The surface this nanobody covers on its target, a DUF1667 domain-containing protein from Bacillota, is a patch of strands and loops where methionines and isoleucines sit beside aspartates and exposed backbone. All structures and binding outcomes here are computed predictions, not measurements.

Target: MKLTCIVCPLGCDIEIEEDDGKILNISGYNCPRGKLFAQTEFFNPQRMVTTIVSLDGADHPYLPVISDGEVPKKKLKHCIELLKTTRVQAPVTMGDIVLENILDTGINIIAAKTATLEK

Starting nanobody: QVQLQESGGGLVQAGGSLRLSCAASGSISSLLIMGWYRQAPGKQRELVAHSTSNGRTKYADSVKGRFTISRDNAKNTVYLQMNSLKPEDTAVYYCNAKDLDEHGILLQYWGQGTQVTVSS

Here is the predicted structure of the unmutated complex.
Amino acid sequence: MKLTCIVCPLGCDIEIEEDDGKILNISGYNCPRGKLFAQTEFFNPQRMVTTIVSLDGADHPYLPVISDGEVPKKKLKHCIELLKTTRVQAPVTMGDIVLENILDTGINIIAAKTATLEK
Amino acid sequence: QVQLQESGGGLVQAGGSLRLSCAASGSISSLLIMGWYRQAPGKQRELVAHSTSNGRTKYADSVKGRFTISRDNAKNTVYLQMNSLKPEDTAVYYCNAKDLDEHGILLQYWGQGTQVTVSS
């Protein structure tokens, strides 16, 4: 597993040797915090959620959404599965909360576009 | 292509204030989230504050009550008012903006960074 370290201006290329979910070795870092960064990315990586939800009452059937922070990567699939069954009623304004505190992460899902009501 | 330009950094004594600005330019359709990250020597880059396009804000615990983010959507500009500055706030501050492209793919834009140095 290879990473670019973001904790210092050097941008070290870090390599993680791993076996069956365990770190065997971390190399390429130039400071203790680069090692800590690599351990954190290996055990608890974080990701933005981006997907679509079903949209009712507009001239198109889907609304793009984005999270307002990162969720644990291990929850990402479940977040997307939940959002596939989520419905939003037009009208909705960009930035509106579509789903609050998704899967107890403290992270909200917000509308990425405005959708107006179809007549 | 969006470009972010930070300004307002500098040297200030502890207890002082600075106001950072970040103006977005280029082919802008929308910027869903704009905010500030910082990176001190030997530390990871951390979120300082961000604002969504409809005005919801989030702050790092270490800056709550001292920093205020605000956003002028008409100017595609985000501001960070930093009050009661501490030596621990010394860092390079980076503007960040997030959007989605037409296919729903996350786009991120970063500024070049502005140095904030707080002396005791």

Numbering runs sequentially along each chain rather than following an antibody scheme. Each mutant is built on and compared with the reference, the best design so far, initially the starting nanobody.

## Mutant 1

L32F+R56L+G104H changes all three binding loops. Leu32 (CDR1) rests against target Ile66, Met94 and Ala112, Arg56 (CDR2) lies on target Ile97, and Gly104 (CDR3) grazes target Thr50. Predicted affinity is severely compromised. No reliable complex emerges, so crowding by the phenylalanine ring is only a guess.

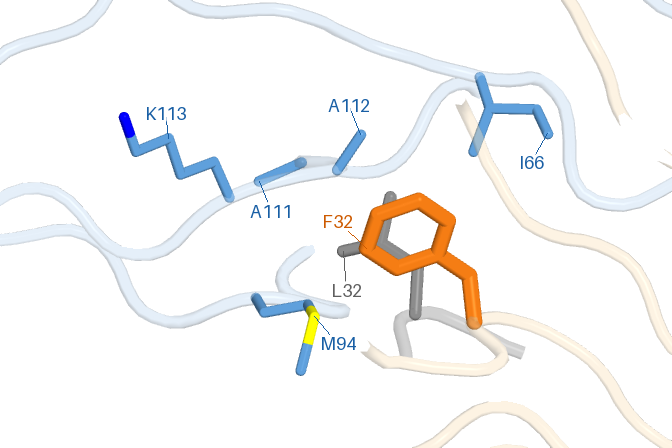
L32F near target Ile66, Met94 and Ala112, with the old side chain gray, the new one orange and target residues blue. In every panel, a dashed line is a polar contact in that particular model; the text goes by what most predictions agree on, which may be fewer bonds.

## Mutant 2

L32V+R56H+G104Q alters the same contacts, this time shortening the side chain facing target Ile66 and Met94. The prediction flags a large affinity loss. The binder cannot be placed reliably, and any of the three mutations could be responsible.

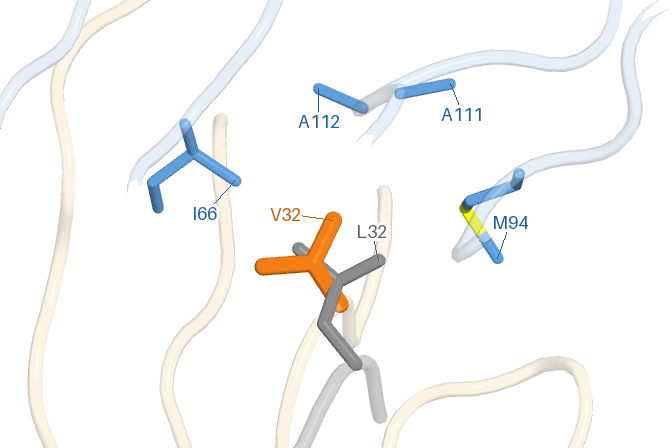
L32V beside target Ile66, Met94 and Ala112.

## Mutant 3

In I33V+N54R+L106N, Ile33 (CDR1) starts out brushing target Met48, Ser67 and Asp68. Asn54 (CDR2) hydrogen-bonds to target Asp96 and the Gly95 backbone, and Leu106 (CDR3) covers target Met48. Adding these mutations should make binding much weaker. The geometry is uncertain, but a polar amide is plausibly a poor partner for methionine.

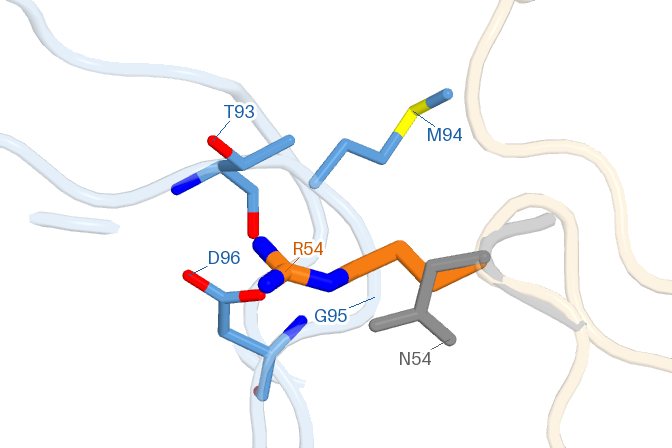
N54R laid onto the reference pose, near target Met94, Gly95 and Asp96.

## Mutant 4

L32I+R56S+G104L reshapes the leucine on target Ile66 and Met94, shortens the arginine on target Ile97 and enlarges the glycine near target Thr50. The predicted outcome is a large loss of affinity, with no dependable pose. Every Gly104 replacement so far has fared badly, perhaps because CDR3 needs glycine's flexibility, though positions 32 and 56 changed each time too.

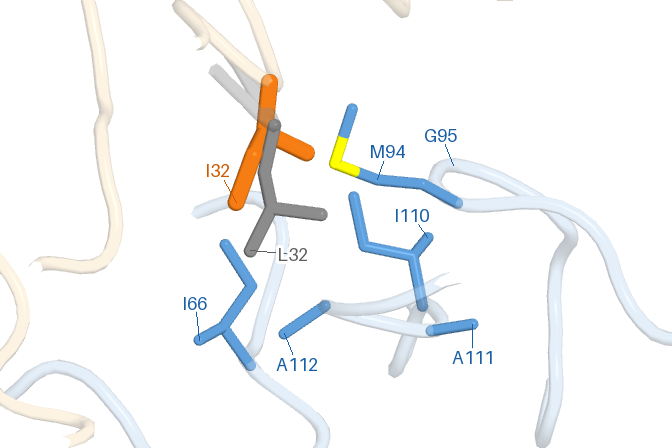
L32I among target Ile66, Met94, Ile110 and Ala112.

## Mutant 5

L100Q+G104F+L106W is confined to CDR3. Leu100 contacts target Thr50, Ile66 and Ala112, Gly104 skims target Thr50, and Leu106 meets target Met48. Modelled affinity is heavily compromised. No convincing complex forms; a polar group on a mostly nonpolar patch and the added aromatic bulk are both suspects.

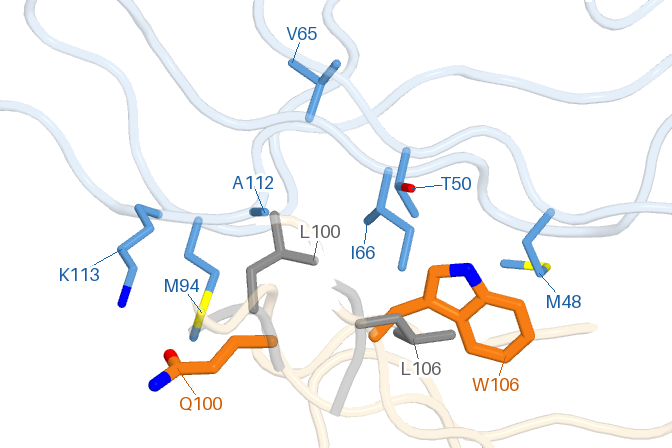
L100Q and L106W with target Met48, Thr50, Ile66 and Ala112.

## Mutant 6

L32V+K58N+L100F replaces both leucines on target Ile66 and Ala112, plus Lys58 (CDR2), which just reaches target Ile107. The flag here is a predicted affinity loss.

The binder shifts. Val32 adds target Ile110, Asn58 hydrogen-bonds to the target Asp68 backbone, and Phe100 adds target Pro64 and Lys113, bonding to the latter through its own backbone. Binder Lys98 and Leu106 leave target Met48, which binder His50 picks up, and Arg56 leaves target Ile97. The new contacts apparently do not repay those lost.

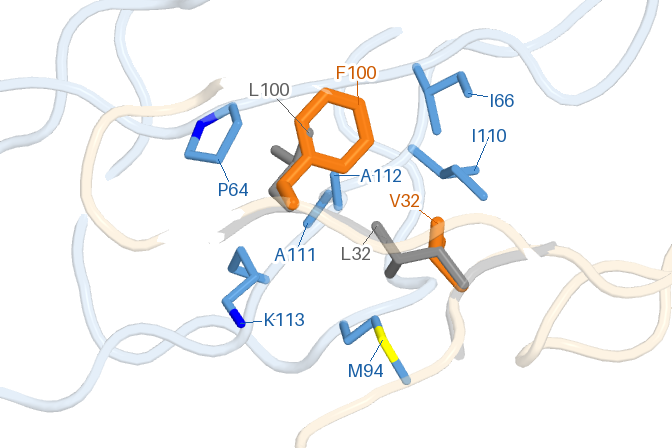
L100F and L32V near target Pro64, Ile66, Ile110 and Lys113, with the old binder laid onto the new pose.

## Mutant 7

S30N+L32I+D99T involves Ser30 (CDR1) on target Met94, Leu32 on target Ile66, Met94 and Ala112, and Asp99 (CDR3), which has no lasting target contact. Together these should make binding tighter in the model.

Asn30 stays on target Met94, Ile32 keeps its partners and adds target Ile110, and Thr99 remains off the interface. Binder Ser53 gains a hydrogen bond to the target Met94 backbone. Isoleucine's branching may suit this hydrophobic patch, but L32I was also in mutant 4 and cannot take sole credit. All three mutations enter the reference.

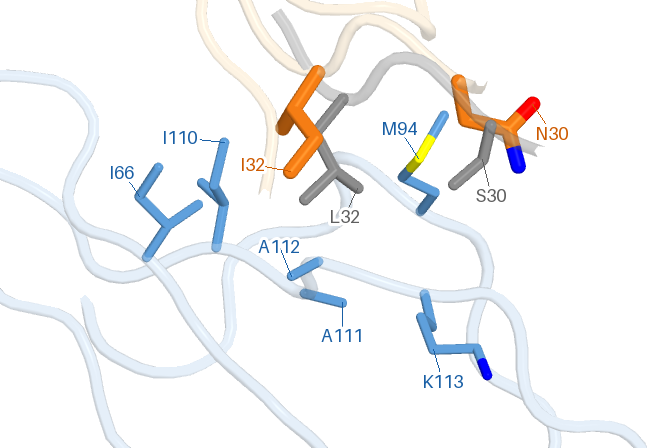
L32I and S30N with target Ile66, Met94 and Ile110.

## Mutant 8

N30L+I32T+L100M changes Asn30 on target Met94, Ile32 on the hydrophobic patch, and Leu100, now on target Thr50 and Ala112. The predicted outcome is a steep drop in affinity.

In a shifted pose, Leu30 keeps target Met94, which is also Thr32's sole remaining partner. Met100 trades target Thr50 for Pro64, and Leu106 loses target Met48. Threonine is probably too small and polar to replace isoleucine here.

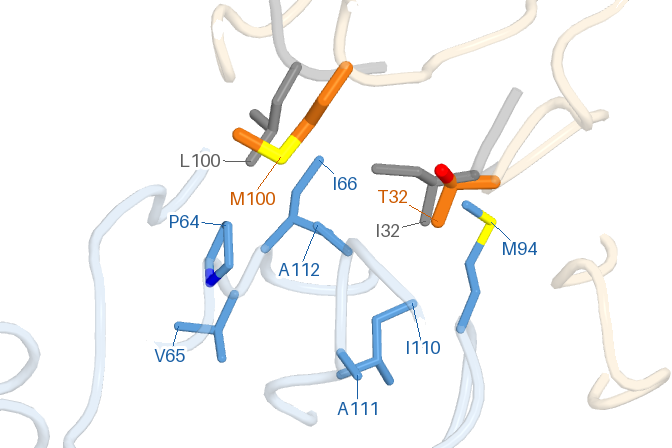
L100M and I32T near target Pro64, Ile66, Met94 and Ala112.

## Mutant 9

N30V+I33N+K98W replaces Asn30 on target Met94, Ile33, now against target Asp68 and Ile110, and Lys98 (CDR3) on target Met48. Computed affinity is badly compromised. Without a trustworthy pose, lost hydrophobic packing at 33 and excess bulk at 98 remain conjectures.

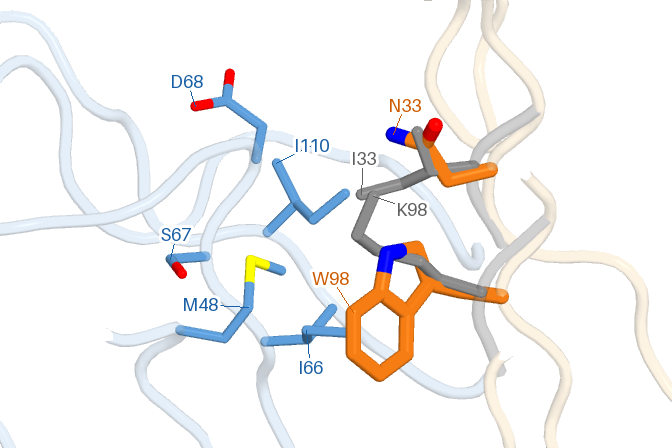
I33N and K98W laid onto the reference pose, near target Met48, Asp68 and Ile110.

## Mutant 10

S53I+K58Y+L106V changes CDR2 residues Ser53 and Lys58, which hydrogen-bond to the target backbone at Met94 and Gly106 respectively, and binder Leu106 on target Met48. This is flagged as a major predicted affinity loss. Placement is unreliable; losing those polar anchors while shortening residue 106 may be the cause.

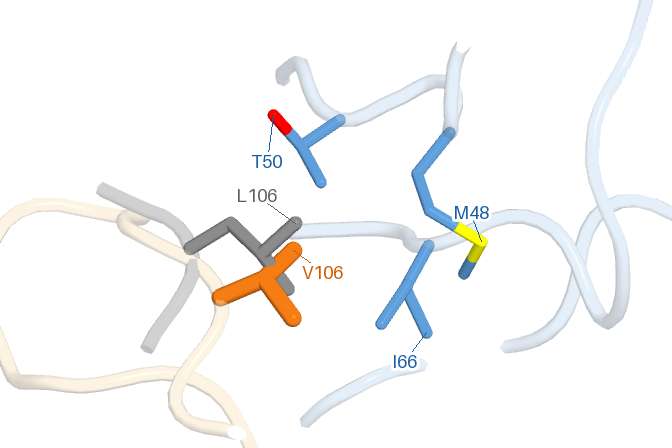
L106V beside target Met48, Thr50 and Ile66.

## Mutant 11

S53R+L100Y+L106I swaps the serine bonded to target Met94, the leucine on target Thr50 and Ala112, and the leucine on target Met48. Adding them is expected to weaken binding greatly. No pose is convincing, though arginine and tyrosine may simply need more room than is available.

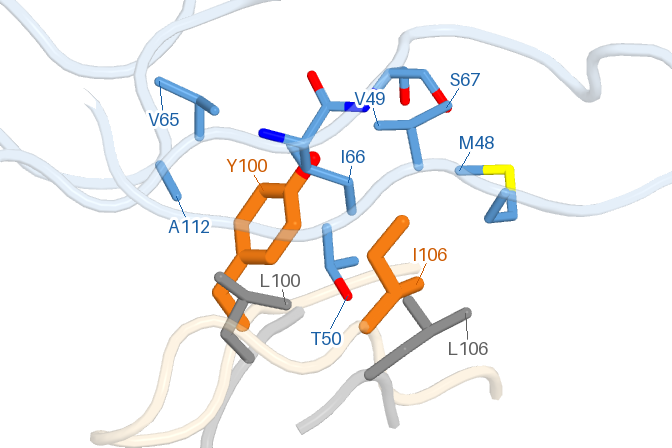
L100Y and L106I laid onto the reference pose, near target Met48, Thr50 and Ala112.

## Mutant 12

N30T+I32M+K98I alters Asn30 on target Met94, Ile32 on the hydrophobic patch and Lys98 on target Met48. The predicted outcome is a large loss of affinity.

Ile98 holds its contact, but Thr30 only grazes target Met94 and Met32 misses target Ile110. Binder Ser53 loses its hydrogen bond, and target Thr50 passes from Leu100 to Leu106. This suggests that shape matters as well as hydrophobicity.

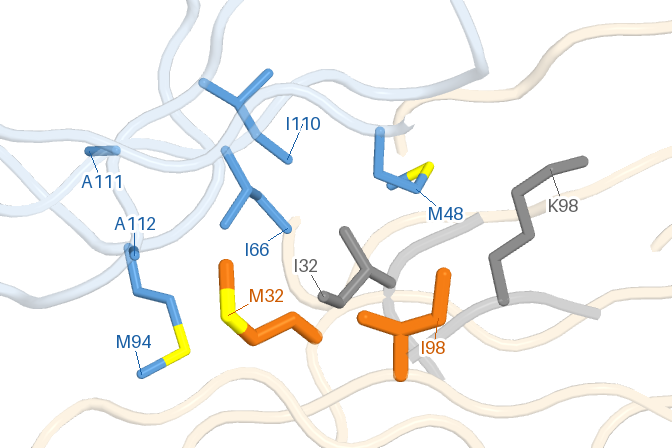
I32M and K98I with target Met48, Ile66, Met94 and Ile110.

## Mutant 13

N30F+I32N+L100D revisits Asn30 on target Met94, Ile32 on the patch around target Ile66, and Leu100 on target Thr50 and Ala112. Predicted affinity is sharply compromised, and no reliable complex appears. Burying an amide and a charge against mostly nonpolar surface would probably cost hydration with little in return.

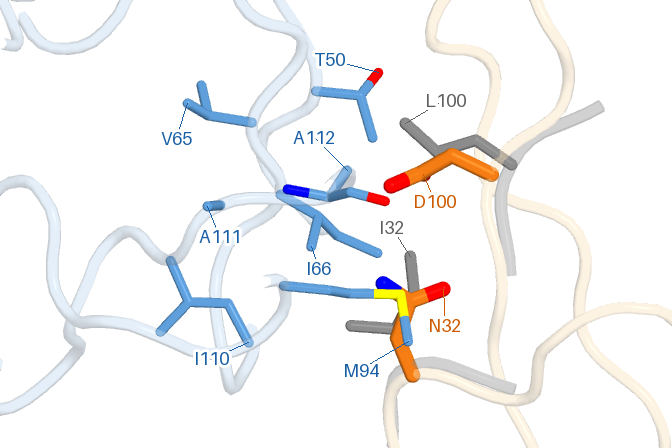
L100D and I32N laid onto the reference pose, near target Thr50, Ile66 and Ala112.

## Mutant 14

N54Q lengthens the residue bonded to target Asp96 and the Gly95 backbone by one methylene. The prediction flags an affinity gain.

Gln54 still lies against target Gly95 but bonds instead to the target Met94 backbone, while binder Arg56 picks up the Gly95 backbone. This mutation stands alone and earns the credit, probably because its longer reach arranges the hydrogen bonds better. It joins the reference.

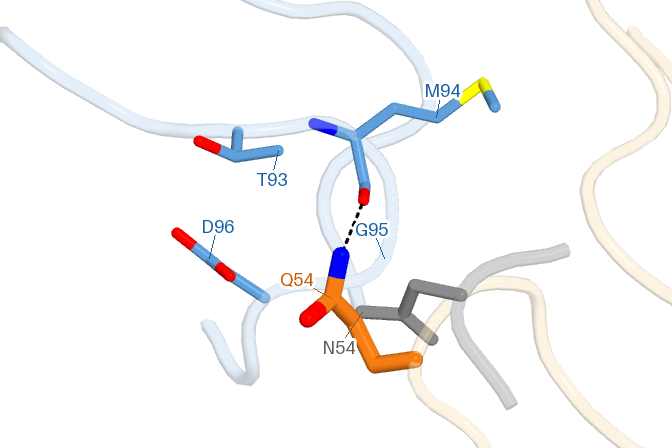
N54Q beside target Met94, Gly95 and Asp96.

## Mutant 15

L31P replaces a CDR1 leucine in marginal contact with target Met94. Adding it should make modelled binding far weaker. Pro31 is just as peripheral, and binder Asn30 even gains packing against target Met94, so the contacts don't explain the result. Proline may strain the loop.

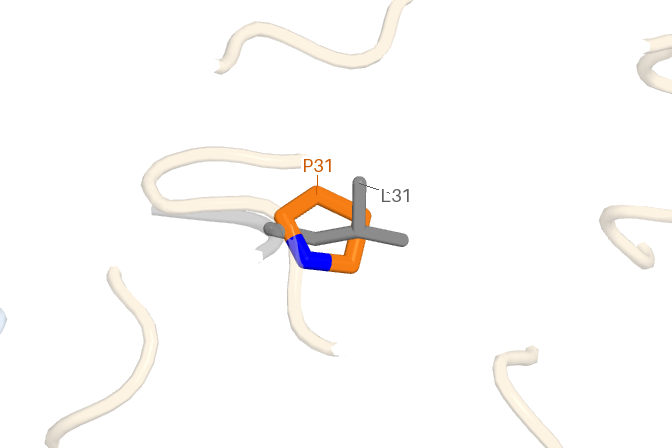
L31P, with no target residue close enough to draw.

## Mutant 16

Q54G+H103G+I105T removes the glutamine on target Met94 and Gly95 and changes CDR3 residues His103 and Ile105, neither in steady target contact. The predicted outcome is much lower affinity.

Gly54 only brushes the target, binder Arg56 loses its backbone bond, and residues 103 and 105 stay out of contact. The lost bonds could matter, as could altered CDR3 shape or flexibility.

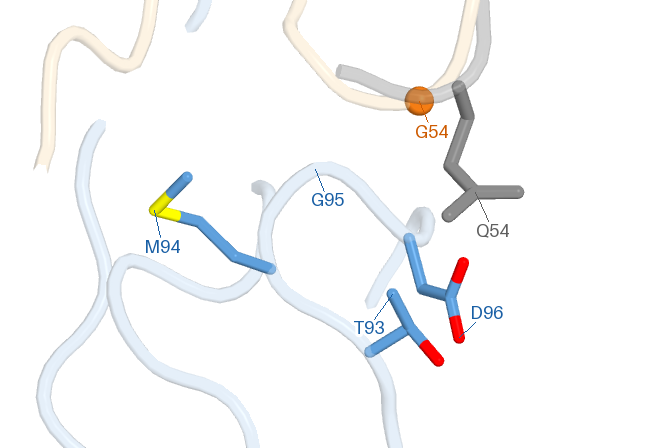
Q54G near target Met94, Gly95 and Asp96.

## Mutant 17

Q54G+R56A+L106F removes the same glutamine, trims Arg56 on target Gly95 and Ile97, and enlarges Leu106 on target Met48. Predicted affinity is improved.

Gly54 makes little contact, Ala56 retains target Ile97, and Phe106 spans target Met48 and Ile66. Binder Thr52 now touches target Gly95 and bonds to its backbone. Meanwhile Ile32 loses target Ile110, and His50 trades its bond to the target Asp68 backbone for packing.

Smaller side chains may let CDR2 settle closer while the ring covers more hydrophobic surface. Since mutant 16 shares Q54G, the accompanying mutations evidently matter. All three are carried forward.

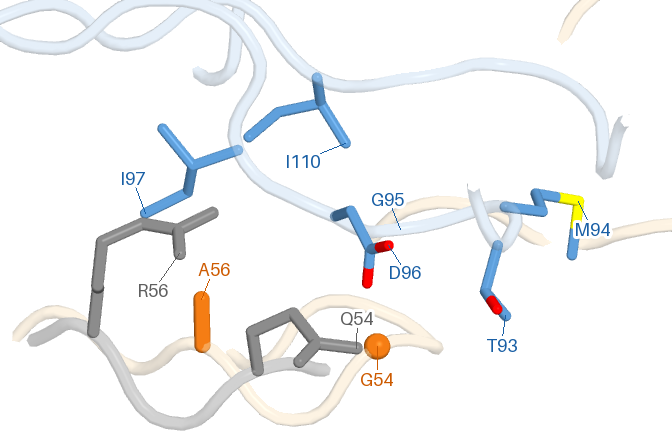
Q54G and R56A with target Met94, Gly95, Asp96 and Ile97.

## Mutant 18

H50R+T52H+K58T reworks CDR2. His50 rests on target Asp68, Thr52 on target Gly95 and Ile110, and Lys58 forms a salt bridge with target Asp68 while bonding to the target Gly106 backbone. The prediction flags a large affinity loss.

Arg50 takes over the salt bridge and His52 also bonds to target Asp68, which Thr58 hardly reaches. The bonds to target Gly95 and Gly106 disappear. Concentrating on one aspartate seems a poor trade, despite extra packing elsewhere.

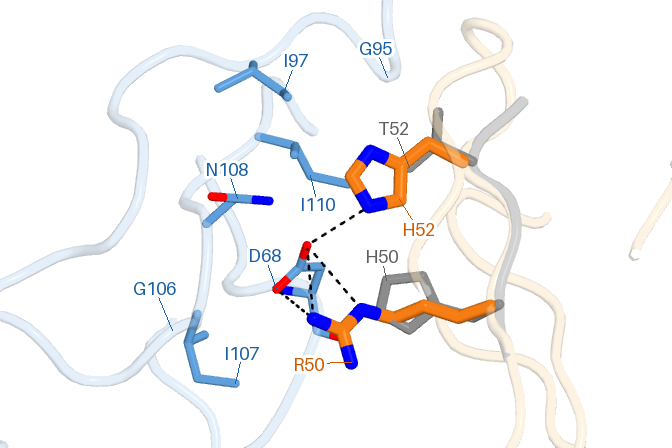
T52H and H50R near target Asp68, Gly95 and Ile110, with the old binder laid onto the new pose.

## What this target wants

The best design is mutant 17, carrying S30N+L32I+N54G+R56A+D99T+L106F. Its interface is confidently modelled, and its predicted binding is far better than the starting nanobody's.

Final sequence: QVQLQESGGGLVQAGGSLRLSCAASGSISNLIIMGWYRQAPGKQRELVAHSTSGGATKYADSVKGRFTISRDNAKNTVYLQMNSLKPEDTAVYYCNAKTLDEHGIFLQYWGQGTQVTVSS

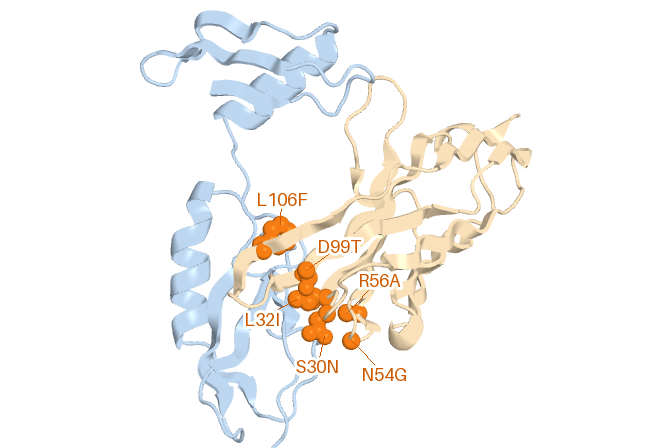
The whole final complex, target pale blue and binder pale orange, with side chains that differ from the start as orange spheres.

The predictions favor a well-fitted hydrophobic center: Ile32 on target Ile66, Met94 and Ala112, Leu100 on target Thr50 and Ala112, and Phe106 across target Met48 and Ile66. Binder Asn30, Ile33 and Lys98 add packing against target Met94, Asp68 and Met48 respectively.

In CDR2 they favor small hydroxyl residues, Thr52 and Ser53, bonded to the target backbone at Gly95 and Met94, with Lys58 linking target Asp68 and Gly106. Glutamine beats asparagine at 54 when Arg56 is present, while Gly54 and Ala56 do better still in combination with Phe106.

They disfavor proline at 31 and combinations that put polar residues at 32, 33, 100 or 106, put bulky ones at 52 or 53, or replace Gly104. Only the proline was tested alone, so treat the other warnings as inferences.